Mutational analysis of a minibinder against a DinB family protein

The target is a DinB family protein from Actinomycetes.

Target sequence: MTITDSCTKAELLASMDEQRRRIESVASVVDEIADLPTGVGTWTVRDTLCHLAVYYPEHEVDEQMAKLRRLAAAGSTNRRLDFDIDAANAERLRAYEGVPVSEILDIVTRARRRIRAEVEALDDAFLALPVAGTAWGDVVPVGRVVAESTCTHDEGHLDEIVRAVRAHDAALGAILS

Starting binder sequence: SEEEEEVTETLREELEEAVDENDLDGVLTAIAIVPARYADIQADVIKEFLEDNPAFLEEADITSEDITNFVDQLFLF

Every structure and binding outcome described here is computed rather than measured.

1. F70L alters a residue in binder helix 5 that rests against target L81 and F83. The prediction places this mutant below the incumbent, the starting design, which stays. Leucine reaches the same partners, but may cover them less fully than an aromatic ring.

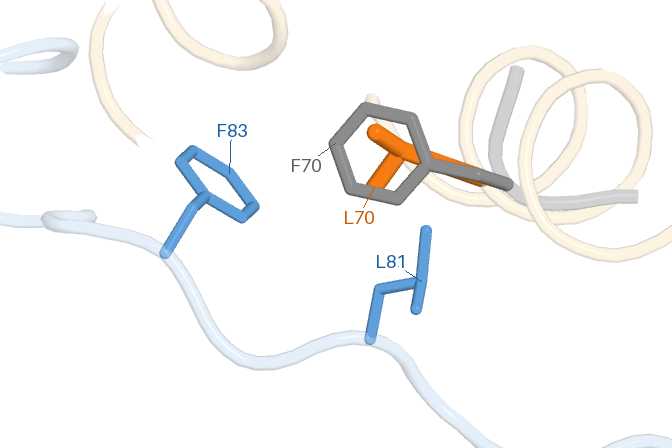
F70L beside target L81 and F83, with the old side chain gray, the new one orange and target residues blue. Only one of the repeated predictions is pictured each time, with dashes for its possible hydrogen bonds; some don't hold up in repeat predictions, and the text doesn't count them.

2. F75I replaces a helix 5 ring that touches target Y56, Q64, K67 and L68. The mutant is predicted to outperform the incumbent and succeeds it. Isoleucine retains only target Q64, while binder A36 gains target E63. A more compact hydrophobic residue may let the binder seat more easily.

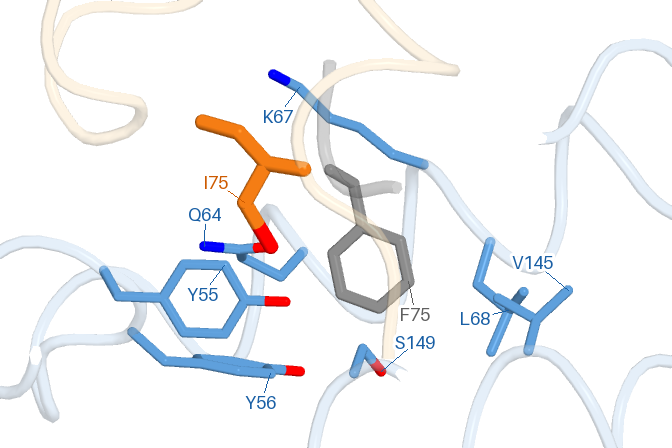
F75I with target Y55, Y56, Q64, K67 and L68.

3. R12E in helix 1 and F77Q at the C-terminus change residues without stable target contacts; V71A changes a helix 5 residue whose backbone hydrogen-bonds to target K67. The mutant likely ranks below the incumbent and is dropped. A71 keeps the bond and Q77 meets target I85, but binder L76 loses target L71. No single cause can be identified.

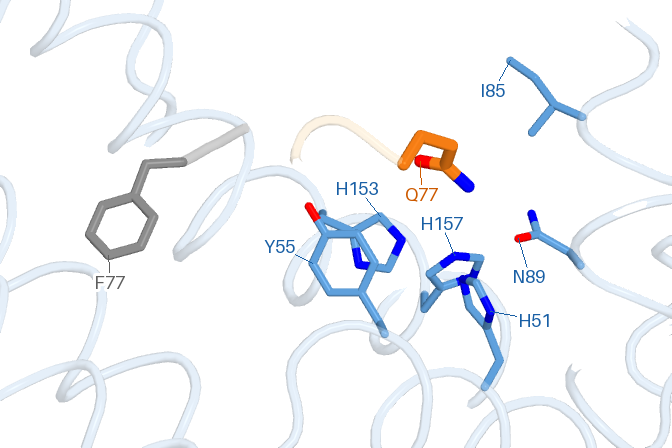
F77Q, with the old binder superposed on the new pose, near target Y55, I85 and H153.

4. L28I in helix 2, R37L in the following loop and L74M in helix 5 come together. L28 touches target L81 and F83, L74 touches F83, and R37 forms a hydrogen bond with target H59 and a salt bridge with E60. The model suggests much lower affinity, so the incumbent stays. I28 keeps its partners, M74 disengages, and L37 merely leans on target H59. Losing the arginine's polar bonds is a plausible cause, though not an isolated one.

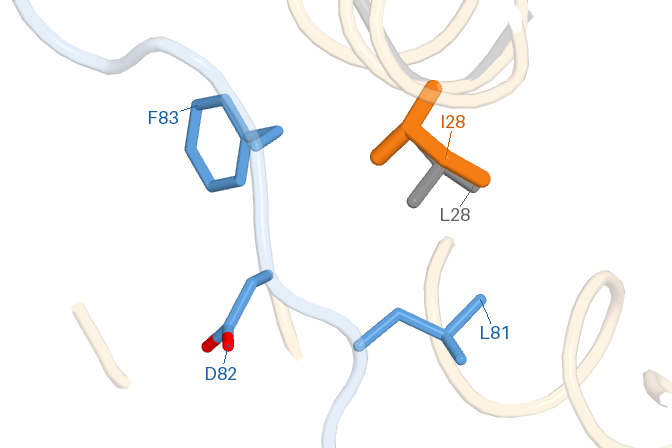
L28I with target L81, D82 and F83.

5. E14R changes a helix 1 residue with no regular partner. In helix 2, D25N neutralizes a carboxylate near target D84, and I33V shortens a side chain lying against target A88, E91 and R92. The mutant is computed to surpass the incumbent and replaces it. R14 forms a salt bridge with target E91, N25 hydrogen-bonds to the D84 backbone, and V33 keeps its contacts. Better charge complementarity probably helps, although the mutations cannot be credited separately.

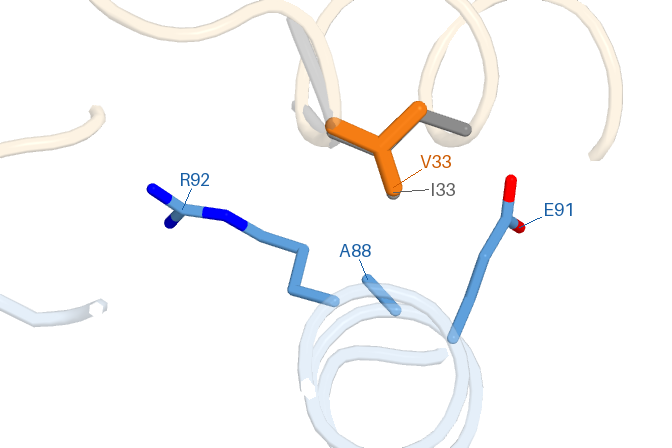
I33V with target A88, E91 and R92.

6. R14L removes the arginine paired with target E91, A39E changes a helix 3 residue touching target E63, and L76M changes a helix 5 residue amid target L71, V131, T134, W136 and V145. Predicted binding is weaker, and the mutant is discarded. L14 has no partner, E39 pairs with target R70, and M76 retains only T134, W136 and V145. The new salt bridge may not repay the lost one, particularly as it brings an acid near target E63.

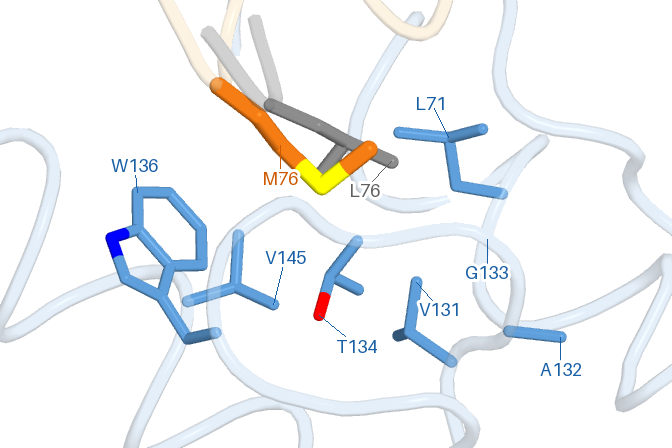
L76M with target L71, V131, T134, W136 and V145.

7. R37Q, F70I and I75M alter the binder's contacts with, respectively, target H59 and E60, L81 and F83, and the helical stretch of Q64, K67, L68 and L71. The prediction puts the mutant far below the incumbent, which stands. No reliable binding arrangement emerges, so contacts cannot explain the result, though earlier mutants changing binder R37 or F70 also fell behind.

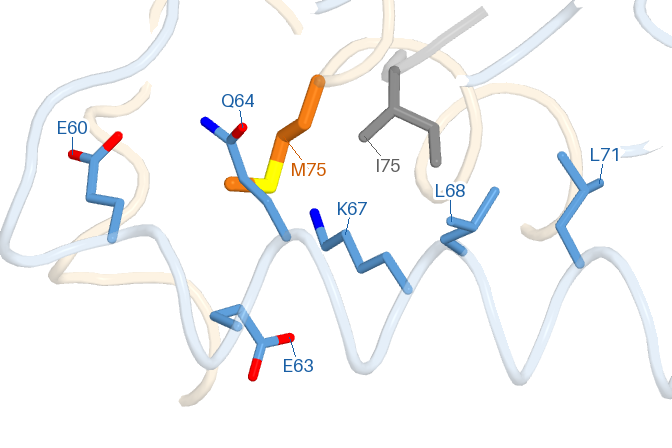
I75M with target Q64, K67, L68 and L71.

8. E4D shortens an acidic helix 1 residue that makes no lasting target contact. The mutant is predicted to match the incumbent and is not adopted. Aspartate preserves the charge and likewise stays out of the interface.

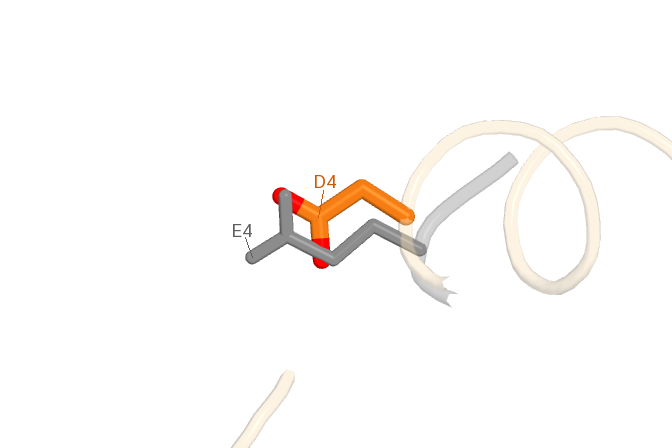
E4D, with no target residue close enough to draw.

9. N25H replaces the partner of the target D84 backbone, A36M enlarges a loop residue beside target E60 and E63, and F77L changes the terminal ring, now against target R80, F83 and I85. The mutant likely binds far more weakly and is set aside. H25 touches target D82, F83 and D84 without the hydrogen bond, M36 trades E63 for Q64, and L77 loses R80. Binder T29 moves from target A88 to D84, and binder L28 leaves F83, suggesting that the added bulk displaces helix 2.

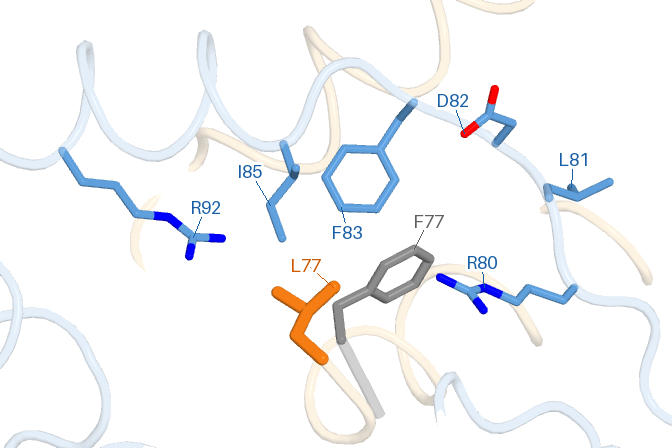
F77L with target R80, F83 and I85.

10. I62V trims a loop residue that only grazes target R79 and L81. Modelled affinity is essentially unchanged, and the incumbent stays. Valine is equally peripheral. Binder R37 loses its backbone hydrogen bond to target E60, suggesting that this particular bond is dispensable.

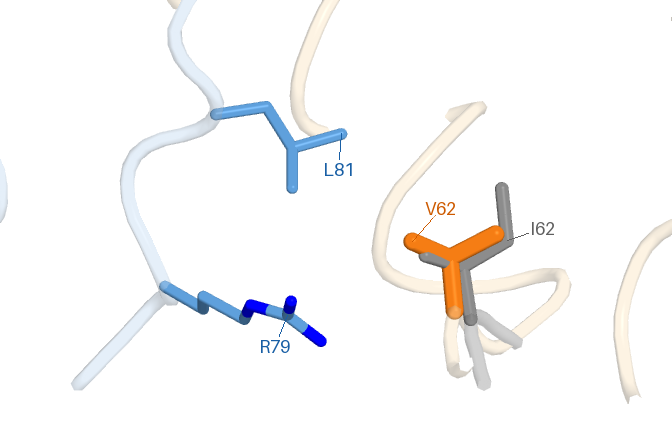
I62V with target R79 and L81.

11. D66A, Q73N and I75V all shorten helix 5 residues. D66 forms a salt bridge with target R79, Q73 bonds to that arginine's backbone, and I75 lies along target Q64, K67, L68 and L71. The mutant is computed to trail the incumbent and is dropped. A66 just brushes target L81, N73 switches to the N78 backbone, and V75 loses steady contact. Binder D61 also releases target R79, so a loosened hold on that loop may outweigh new contacts elsewhere.

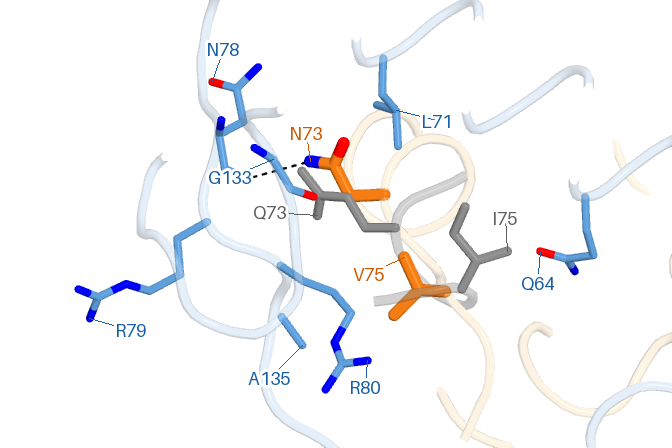
Q73N and I75V with target Q64, L71, N78, R79 and G133.

12. I67L changes a helix 5 residue in marginal contact with target L81. The mutant is expected to bind about as strongly as the incumbent, which is retained. Leucine loses the contact, which presumably contributes little.

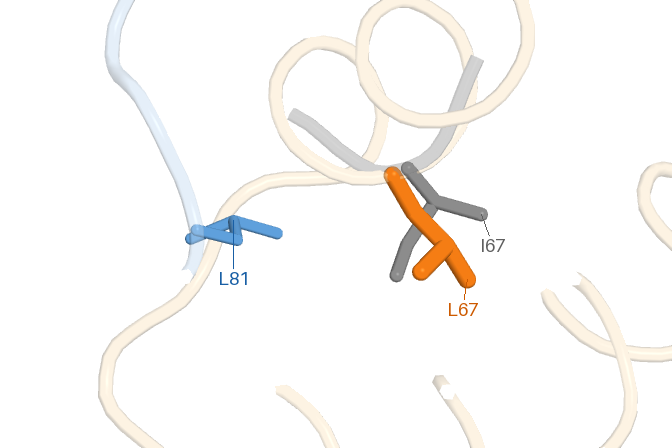
I67L with target L81.

13. P35R changes a loop residue skimming target E60, R37V replaces the arginine bound to target H59 and E60, and Q73L replaces the amide bonded to the target R79 backbone. The prediction falls far below the incumbent, and nothing is kept. R35 bonds to the target Y55 backbone but approaches the like-charged R92, V37 scarcely reaches its partners, and L73 lies against target L71 and G133. Lost polar bonds and charge repulsion could both contribute.

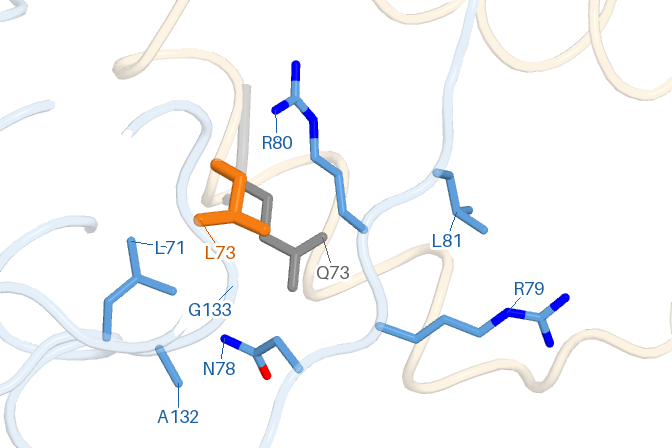
Q73L with target L71, R79 and G133.

14. L28W enlarges the residue against target L81 and F83, P35N replaces the proline near target E60, and D66Q neutralizes the partner of target R79. The mutant is predicted to underperform the incumbent by a wide margin and is discarded. W28 touches only target F83, N35 remains marginal, and Q66 disengages. The binder shifts, breaking the bonds from its N25 to target D84 and the salt bridge from its R37 to target E60. Tryptophan may be too bulky here, although the other mutations could share responsibility.

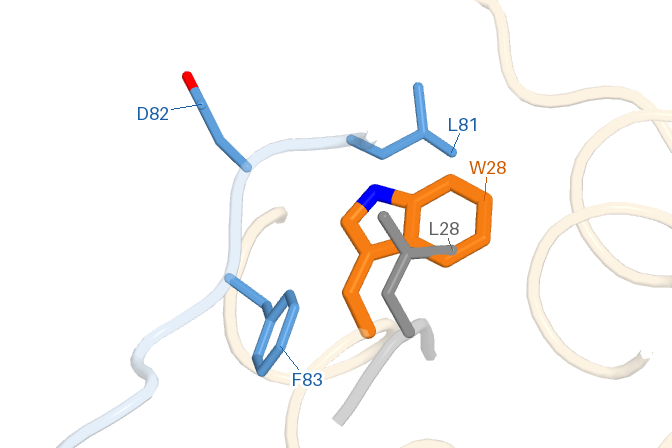
L28W with target L81, D82 and F83.

15. T29V changes a helix 2 residue against target A88, L76M revisits the hydrophobic site around target W136, and F77N replaces the ring touching target R80, F83 and I85. The mutant likely ranks above the incumbent and takes its place. V29 offers target A88 a nonpolar surface, M76 contacts T134, W136 and V145, and N77 hydrogen-bonds to R80 while still touching I85. Since L76M also appears in the unsuccessful mutant 6, the gain may come from valine or asparagine, but neither is tested alone.

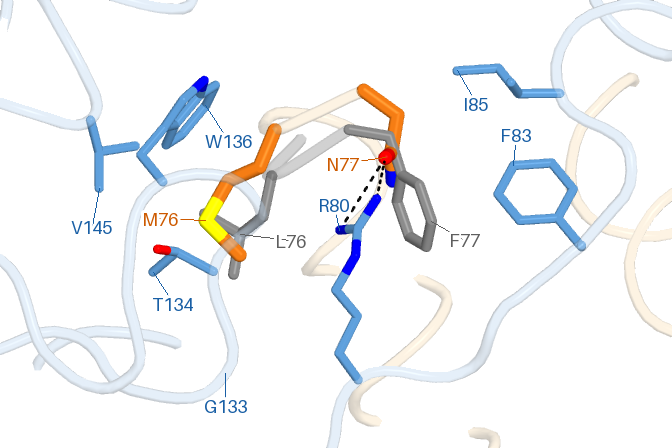
L76M and F77N with target R80, I85, T134, W136 and V145.

16. I62V, at the edge of target R79 and L81, joins two helix 5 mutations: T68E, at a position without a partner, and L74Q, against target F83. The model leaves affinity about where it was, and the incumbent stays. V62 meets target L81, E68 remains free, and Q74 still touches F83, suggesting that this contact does not require leucine.

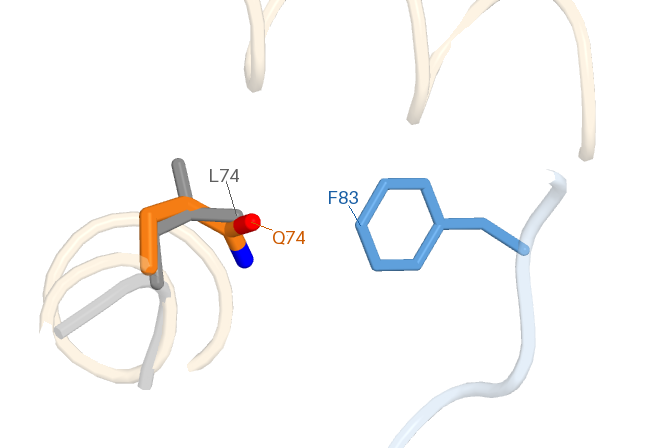
L74Q with target F83.

17. I31L in helix 2 and E65Q and T68E in helix 5 change residues without sustained target contact. The mutant is computed to perform like the incumbent and is not carried forward. None of the new side chains engages the target. The hydrogen bond to target N78 passes from binder N69 to Q73, perhaps an even exchange.

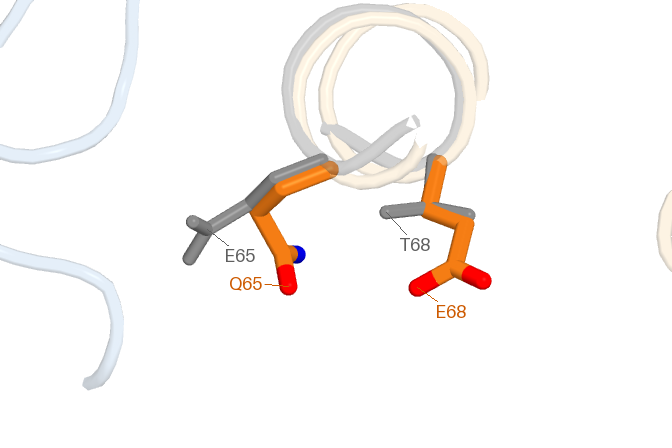
E65Q and T68E, with no target residue close enough to draw.

18. I62V returns alone on the current incumbent, where isoleucine again lightly touches target R79 and L81. Predicted binding is about as strong as before, so the incumbent stays. Valine makes the same faint contacts, consistent with a position that tolerates either residue.

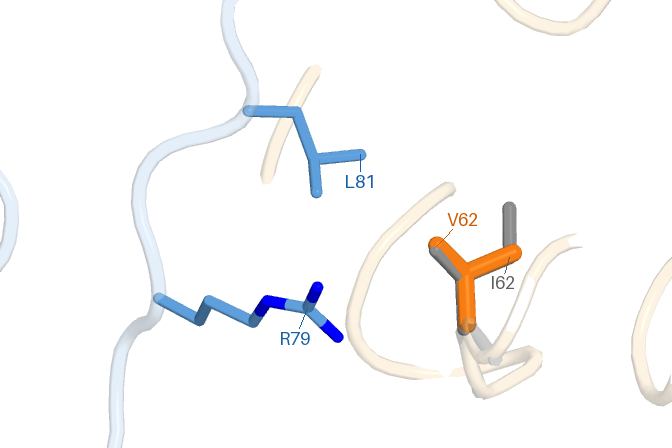
I62V beside target R79 and L81.

The best design is mutant 15, carrying E14R, D25N, T29V, I33V, F75I, L76M and F77N. It is predicted to bind far better than the starting design, with a confidently modelled interface.

Final binder sequence: SEEEEEVTETLRERLEEAVDENDLNGVLVAIAVVPARYADIQADVIKEFLEDNPAFLEEADITSEDITNFVDQLIMN

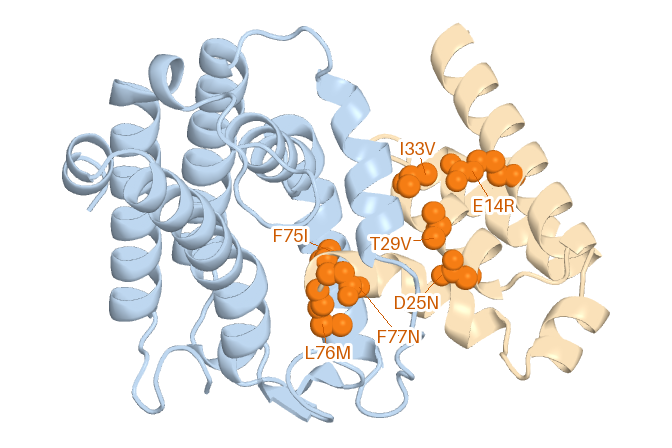
The final complex, with the target pale blue, the binder pale orange and side chains differing from the start as orange spheres.

The predictions favor a binder that covers the hydrophobic pair of target L81 and F83, using leucine at binder position 28 and phenylalanine at 70. They favor isoleucine over phenylalanine at binder position 75, along the target helix from Q64 to L71, and accept leucine or methionine at 76, against target W136 and V145. Valines at binder positions 29 and 33 suit the surface around target A88.

The favored polar contacts are binder R37 with target H59 and E60, binder R14 with target E91, and binder D61, D66 and Q73 with target R79. Neutral amides at binder positions 25 and 77 bond to target D84 and R80. Most of these preferences are inferred from combined mutations, whereas the tolerance of conservative changes at binder positions 4, 62 and 67 is seen singly. The predictions argue against replacing binder R37 or D66, adding bulk at binder positions 28 and 36, and placing like charges beside target D84 or R92.